# Side-chain requirements of a minibinder against a staphylococcal sigma factor

The target is a sigma-70 family RNA polymerase sigma factor from Staphylococcus, represented by this sequence: MNYDKATLRKFILNYHSIQKNDEVSDNNDNLDDFFEINNQEETNLFDENNIEEVIFYNELENIVERVGTDKEYFIFILLTEGYSYKEIGDVFNVTAGRIGQMFNNLLEKLS

The starting design is a minibinder of 68 residues: SVERLMRAFSRVVNGLARTLRRIIAAAKAGESPEVIQRLLREAENYAAEIRRLSPMIAEEIEEILRNN

Co-folded model of the target and the binder:
């Protein structure tokens, strides 16, 4: 799989948002009264939304566990779950900037 | 047999993800470094199992393809 770093970075950093946004048709605050009634039907279709992105995520996850260090693999998982560089840095007792460097090194291994 | 390996793999990947989320929560709660290190070792154990299972699954898939 031959992808450029910018494409991989964008996918990884935005994956969490993609998984969250697909269940709501309109997230307008001024429509709160309207969508209370229609919330029960969406529970059965969560896993079918964004299926191509999930397939790509699974391929990428497999490559990362093979070519990355344990720490790089953990950073990958946490970024795809939507955690910030600072939050991840707090886990490993390093700066957010250091997490960014390690993520870039991982992206070099993937591209 | 590949189905059993895939179920075991999925369970371990889910365990890793849960453990990493627990570490984030522990860091936000101000838990001691000893607690964070224990959870990190747990995450490393999950990662080691993932790395053990991954080539076993690849080998099974290659064997299936070879026999078709």
């Amino acid at each position: 799989m031959n992808y450029d770093k910018a494409t991989l970075r964008k996918f990884i950093l935005n994956y969490h948002s993609i998984q969250k946004n697909d269940e709501v048709s309109d997230n307008n605050d001024n429509l709160d009264d309207f969508f209370e009634i229609n919330n029960q039907e969406e529970t059965n279709l969560f896993d079918e939304n964004n299926i191509e992105e999930v397939i790509f995520y699974n391929e990428l996850e497999n490559i990362v566990e093979r070519v990355g260090t344990d720490k790089e693999y953990f950073i990958f998982i946490l970024l795809t779950e939507g955690y910030s560089y600072k939050e991840i840095g707090d886990v490993f007792n390093v700066t957010a900037g250091r997490i960014g460097q390690m993520f870039n090194n991982l992206l070099e291994k993937l591209s | 047999s590949v189905e059993r390996l895939m179920r075991a793999f999925s369970r371990v990947v889910n365990g890793l993800a849960r453990t990493l989320r627990r570490i984030i929560a522990a860091a936000k709660a101000g838990e001691s470094p000893e607690v964070i290190q224990r959870l990190l070792r747990e995450a490393e154990n999950y990662a080691a199992e993932i790395r053990r299972l991954s080539p076993m699954i690849a080998e099974e898939i290659e064997e299936i393809l070879r026999n078709n």

The site is largely helical. The target's Tyr73, Phe74, Ile77, Leu78, Tyr83 and Val91 offer a mostly hydrophobic surface, accompanied by acidic residues that include Glu61, Glu65, Asp70, Glu81, Glu87 and Asp90. The binder meets this surface with two helices, and each mutant below is made by editing the best design so far. All structures and binding outcomes are computational estimates, and none has been measured.

## 1. Ala17 to Leu, Ile24 to Tyr and Arg51 to His

Under these edits, predicted affinity for the target goes down sharply. In the starting binder, Ile24 on the first helix rests against the target's Leu78, Tyr83, Glu87 and Val91, while Ala17 only grazes target Glu81. Arg51, on the second helix, pairs with target Asp70 and hydrogen-bonds to the target backbone at Glu65 and Gly68. The mutant cannot be placed reliably. Tyrosine may be too bulky, and histidine is probably too short and too weakly charged to replace arginine.

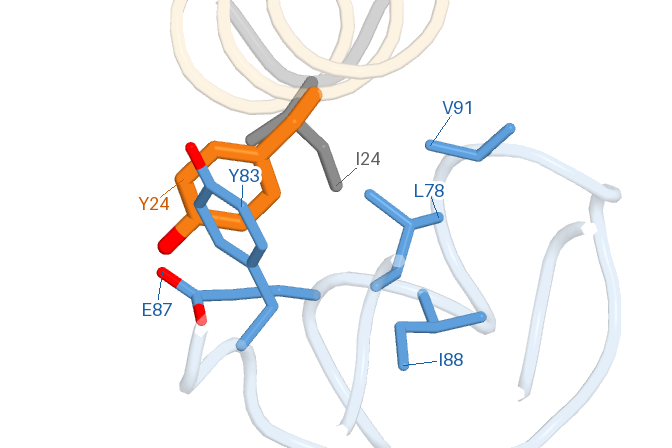
Ile24 to Tyr is laid onto the earlier pose, with the old side chain gray, the new one orange and target Leu78, Tyr83, Glu87, Ile88 and Val91 blue. Throughout, dashed lines are the polar contacts of just the one model drawn; only those that persist from model to model count as bonds in the text.

## 2. Ser1 to Leu, Arg7 to Met and Ile23 to Met

According to the model, these edits likely enhance binding greatly. Binder positions 1 and 7 make no lasting target contact before or after, and Met23 on the first helix lies against target Val91, as isoleucine does. The gains appear elsewhere, with binder Ala27 now meeting target Val91 and binder Leu40 meeting target Phe74. The helices may settle more closely on the site, although no single edit can take the credit. All three edits are carried forward.

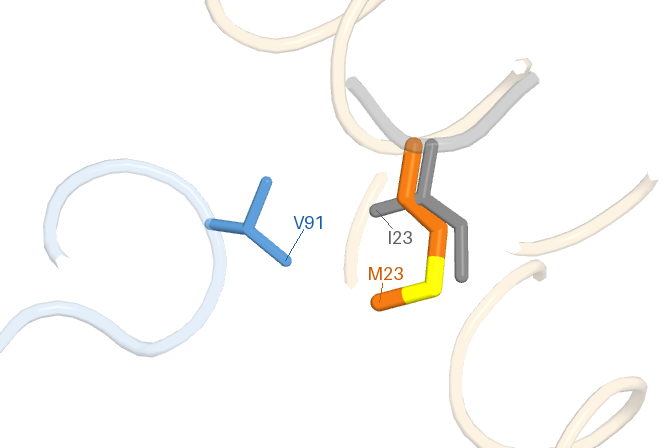
Ile23 to Met is shown beside target Val91.

## 3. Ile24 to Tyr and Ile50 to Glu

These substitutions are predicted to reduce affinity severely. Tyr24 lacks isoleucine's contact with target Leu78, and the binder's Arg21 and Ala27 also lose packing. On the second helix, Ile50 lies against the target's Glu65 and Tyr73. Glutamate keeps those contacts and adds a hydrogen bond to Tyr73, but it brings a negative charge close to target Glu61 and Glu65. Repulsion and poorer packing could both contribute.

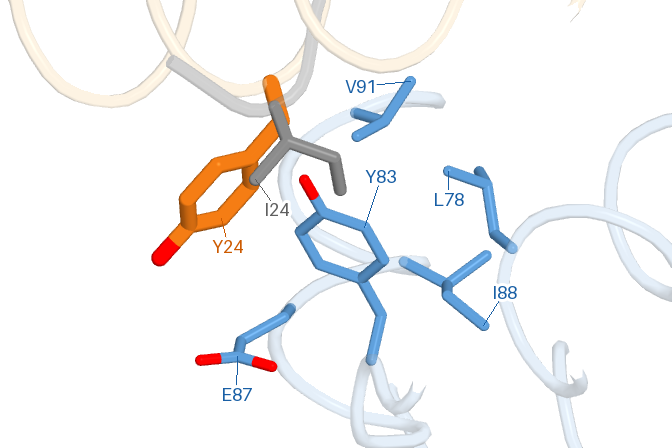
Ile24 to Tyr is shown among target Leu78, Tyr83, Glu87, Ile88 and Val91.

## 4. Ile36 to Val, Arg51 to Glu and Ser54 to Phe

With these second-helix edits, the computed affinity falls steeply. In the best design so far, Ile36 only brushes target Val91, and Ser54 only brushes target Glu65. No dependable structure emerges for the mutant complex. The charge reversal is a plausible cause, since it would replace the salt bridge to target Asp70 with repulsion, but a large ring at position 54 could also interfere.

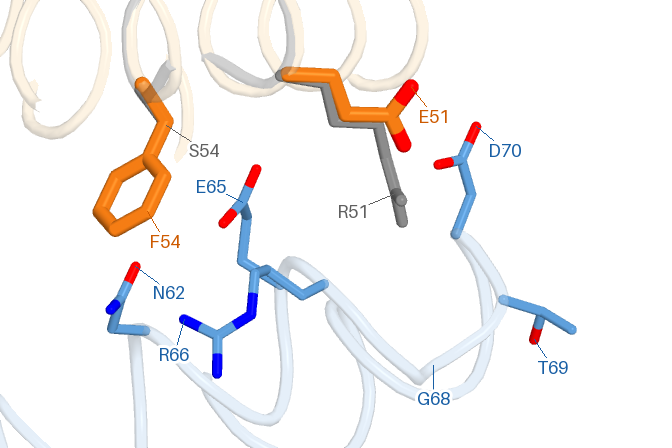
Arg51 to Glu and Ser54 to Phe are laid onto the earlier pose near target Glu65, Gly68 and Asp70.

## 5. Leu20 to Lys and Lys28 to Asn

Carrying these first-helix edits, the modelled complex appears far less stable than that of the best design so far. Binder Leu20 ordinarily sits against the target's Phe74, Ile77 and Leu78, and binder Lys28 forms a salt bridge with target Glu87. The mutant's position is uncertain, but burying lysine among hydrophobic groups should be costly, and neutral asparagine cannot preserve the ion pair.

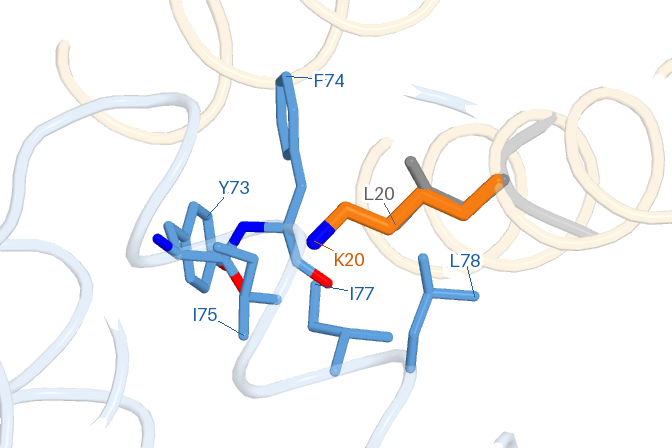
Leu20 to Lys is laid onto the earlier pose beside target Tyr73, Phe74, Ile77 and Leu78.

## 6. Leu20 to Lys and Ile50 to Thr

Under this pair of edits, predicted affinity goes down by a wide margin. The binder adopts a different pose, in which Lys20 still touches target Phe74 but leaves Ile77 and Leu78 and forms a salt bridge with target Asp70. Thr50 makes no stable contact, giving up isoleucine's packing against target Glu65 and Tyr73. The new ion pair apparently does not repay the lost hydrophobic contact.

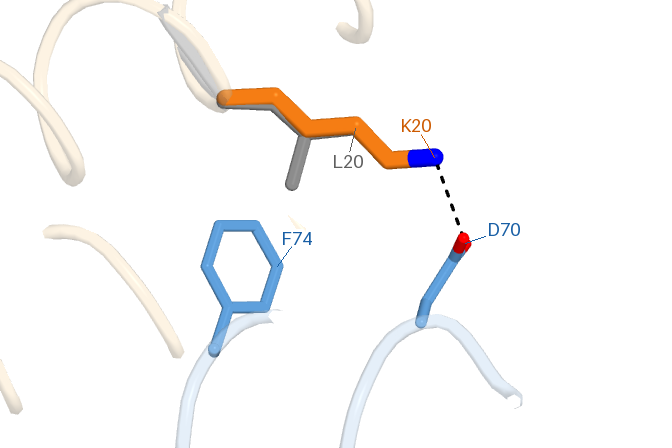
Leu20 to Lys is shown with target Asp70 and Phe74, with the old binder laid onto the new pose.

## 7. Ile24 to Ala and Ile36 to Gln

From what the model says, these edits likely diminish binding greatly. The mutant has no well-defined placement. Alanine is probably too small to cover the patch around target Leu78, Tyr83 and Val91 that binder Ile24 occupies. Ile36 has little contact with the target, though a polar replacement might disturb the binder's own packing.

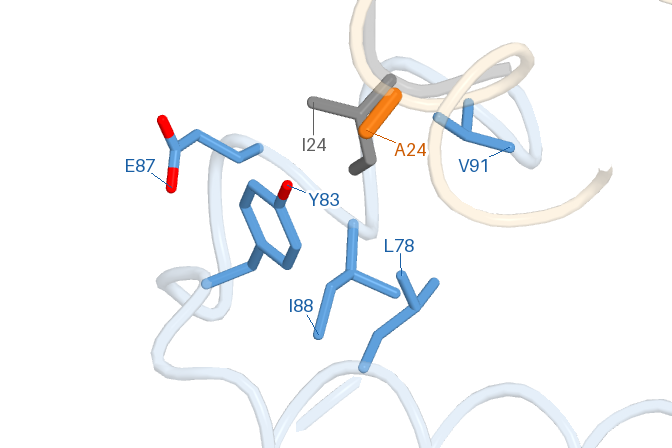
Ile24 to Ala is laid onto the earlier pose among target Leu78, Tyr83, Glu87 and Val91.

## 8. Ala17 to Gly, Leu20 to Phe and Leu40 to Met

These substitutions strongly reduce the computed affinity. Before editing, the binder's Leu20 and Leu40 both touch target Phe74, one from each helix. Phenylalanine may crowd this junction, methionine may fill it differently, and glycine tends to destabilize helices. Without a trustworthy pose, these possibilities cannot be separated.

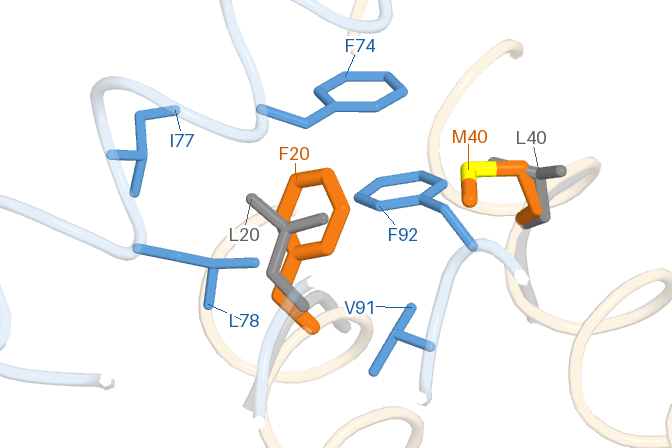
Leu20 to Phe and Leu40 to Met are laid onto the earlier pose near target Phe74, Ile77, Leu78, Val91 and Phe92.

## 9. Leu20 to Asp and Lys28 to Phe

With these edits, the binder's predicted affinity falls heavily. No convincing bound arrangement is found. In the earlier pose, Asp20 would press a carboxylate against the target's Phe74, Ile77 and Leu78, while Phe28 would offer no charge to target Glu87. Each edit seems mismatched to the surface it faces.

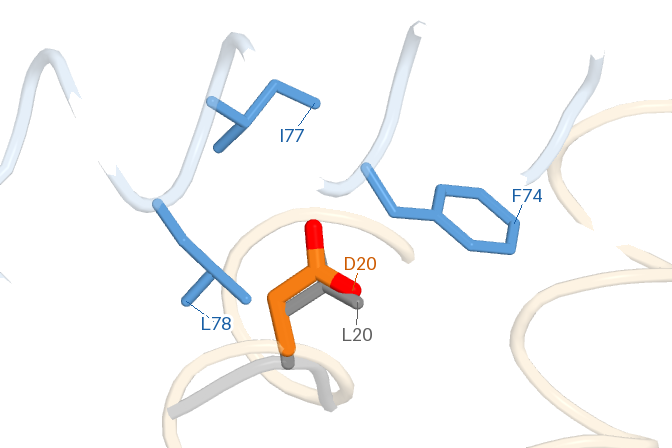
Leu20 to Asp is laid onto the earlier pose against target Phe74, Ile77 and Leu78.

## 10. Glu3 to Met and Phe9 to Arg

Carrying these edits, the modelled complex appears more stable than that of the best design so far. Phe9, on the binder's first helix, has no sustained contact with the target, whereas Arg9 forms salt bridges with target Glu61 and Glu65. Binder Ala27 loses its contact with target Asp90. The new ion pairs are the likeliest explanation, since position 3 stays out of contact, but removing a negative charge there may also suit an acidic site. Both edits are carried forward.

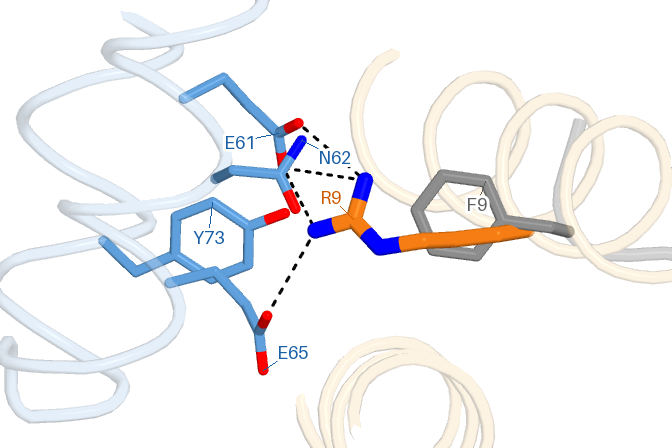
Phe9 to Arg is shown with target Glu61, Asn62, Glu65 and Tyr73.

## 11. Leu16 to Pro, Leu40 to Ile and Glu44 to Tyr

Under these edits, expected affinity goes down drastically. All three original residues touch target Phe74, and Leu16 also reaches the target's Tyr73 and Ile77. The mutant cannot be positioned with confidence. Proline would both remove leucine's packing surface and interrupt the first helix's backbone hydrogen bonds, and the two second-helix edits may add to the disturbance.

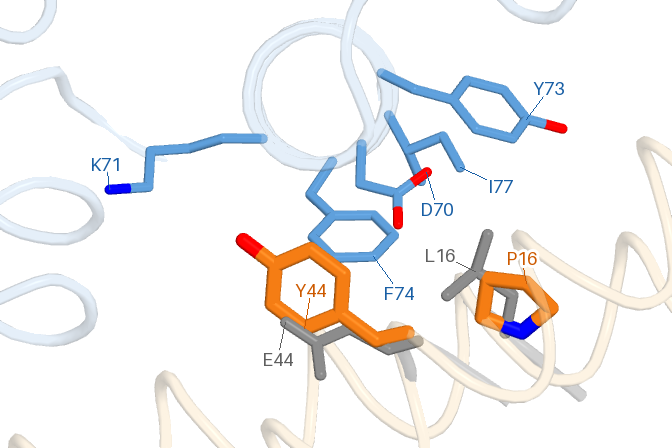
Glu44 to Tyr and Leu16 to Pro are laid onto the earlier pose near target Asp70, Lys71, Tyr73, Phe74 and Ile77.

## 12. Lys28 to Asp and Ala43 to Leu

The model indicates that these edits likely diminish binding severely. The bound geometry is unresolved, but Asp28 would face target Glu87 with a like charge in place of a salt bridge. Ala43, on the binder's second helix, already touches target Phe74 with just a methyl group, so there may be no room for leucine.

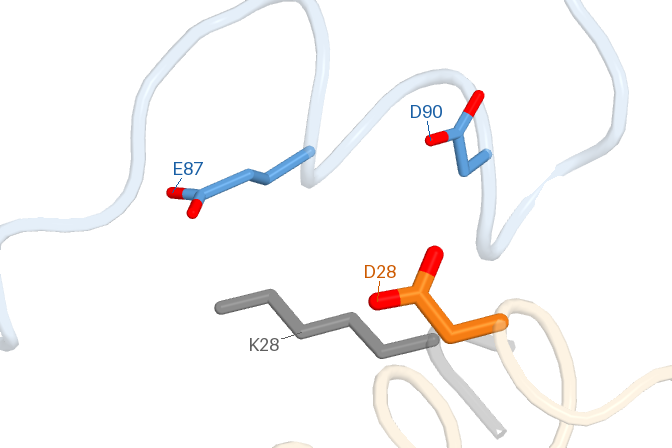
Lys28 to Asp is shown near target Glu87 and Asp90.

## 13. Arg9 to Lys, Leu20 to Phe and Ala47 to Val

These substitutions greatly reduce predicted affinity, yet the edited positions keep their partners. Lys9 retains the salt bridges and adds a hydrogen bond to target Asn62, Phe20 meets the same residues as leucine, and Val47 on the second helix touches target Tyr73 as well as Phe74. Elsewhere, binder Leu16 loses target Phe74 and binder Arg21 loses its packing against target Glu81. The larger side chains may hold their neighbours away, although the contacts only partly explain so large a loss.

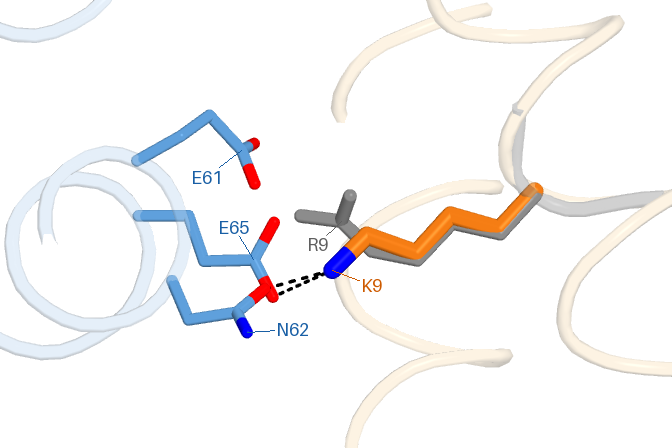
Arg9 to Lys is shown with target Glu61, Asn62 and Glu65, with the old binder laid onto the new pose.

## 14. Val12 to Thr and Ile50 to Val

With these edits, the computed affinity stays about where it is. Binder position 12 has no persistent target contact in either form. Val50 remains against target Glu65 but no longer reaches Tyr73, which suggests that a slightly smaller hydrophobic residue is adequate here. The edits are not carried forward.

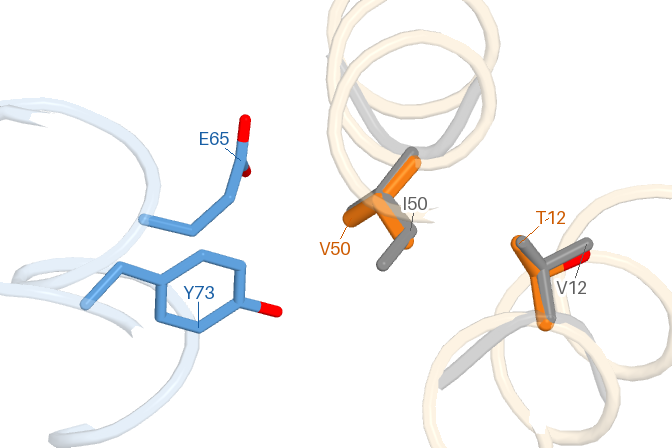
Ile50 to Val and Val12 to Thr are shown with target Glu65 and Tyr73.

## 15. Leu20 to Tyr and Ala27 to Lys

Carrying these edits, the predicted complex appears much less stable than that of the best design so far. Tyr20 keeps leucine's partners, but binder Leu16 parts from target Phe74 and Ile77, and binder Arg21 again loses packing against target Glu81. Lys27 touches target Asp90 instead of Val91. The resemblance to mutant 13 suggests that an aromatic ring at position 20 fits only at its neighbours' expense.

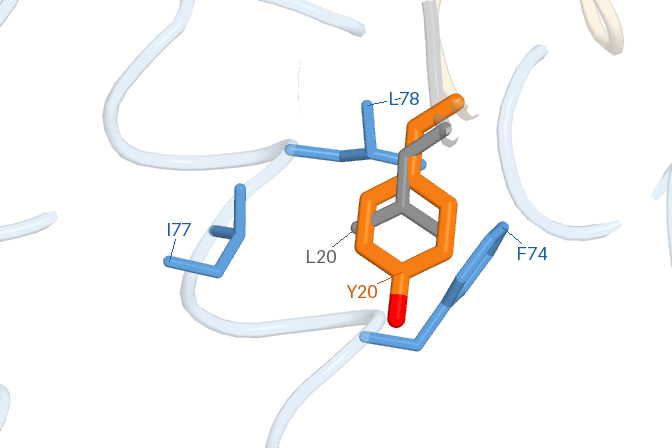
Leu20 to Tyr is shown against target Phe74, Ile77 and Leu78.

## 16. Ile24 to Leu and Ile50 to Asn

Under these edits, predicted affinity goes down, though less steeply than in the other losses. Leu24 preserves all of isoleucine's partners. Asn50 exchanges packing against target Glu65 and Tyr73 for a hydrogen bond to Tyr73, which binder Ala47 now touches too. The hydrogen bond may be a poor substitute for nonpolar contact, but leucine's different shape could also matter.

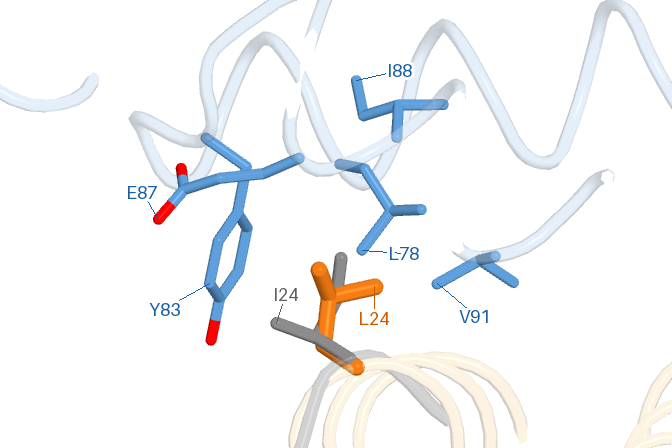
Ile24 to Leu is shown among target Leu78, Tyr83, Glu87, Ile88 and Val91.

## The design and its interface

The best design overall is mutant 10, which is predicted to bind far better than the start. It combines Ser1 to Leu, Arg7 to Met and Ile23 to Met with Glu3 to Met and Phe9 to Arg, and its interface is modelled with confidence.

Its sequence is: LVMRLMMARSRVVNGLARTLRRMIAAAKAGESPEVIQRLLREAENYAAEIRRLSPMIAEEIEEILRNN

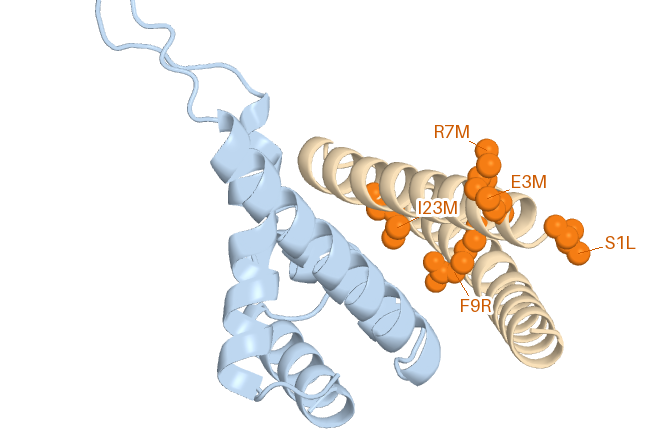
The whole final complex is shown with the target pale blue, the binder pale orange and the side chains that differ from the start as orange spheres.

Because every mutant combines edits, preferences at single positions are inferences. The predictions favor an aliphatic ridge along the binder's first helix. Leu16, Leu20 and Ile24 cover the target's Tyr73, Phe74, Ile77, Leu78 and Tyr83, while Met23 and Ala27 join Ile24 at target Val91. On the second helix, Leu40, Glu44 and the small Ala43 and Ala47 gather around target Phe74, and position 50 suits isoleucine or valine.

Around this core, the predictions favor positive side chains that reach the target's acids: binder Arg9 for Glu61 and Glu65, Arg21 for Glu81, Lys28 for Glu87 and Arg51 for Asp70. They disfavor charged or aromatic residues at position 20, tyrosine or alanine at 24, polar residues at 50 and loss of the positive charge at 28 or 51. Added bulk at 43 or 47 and helix-weakening residues at 16 or 17 also appear best avoided.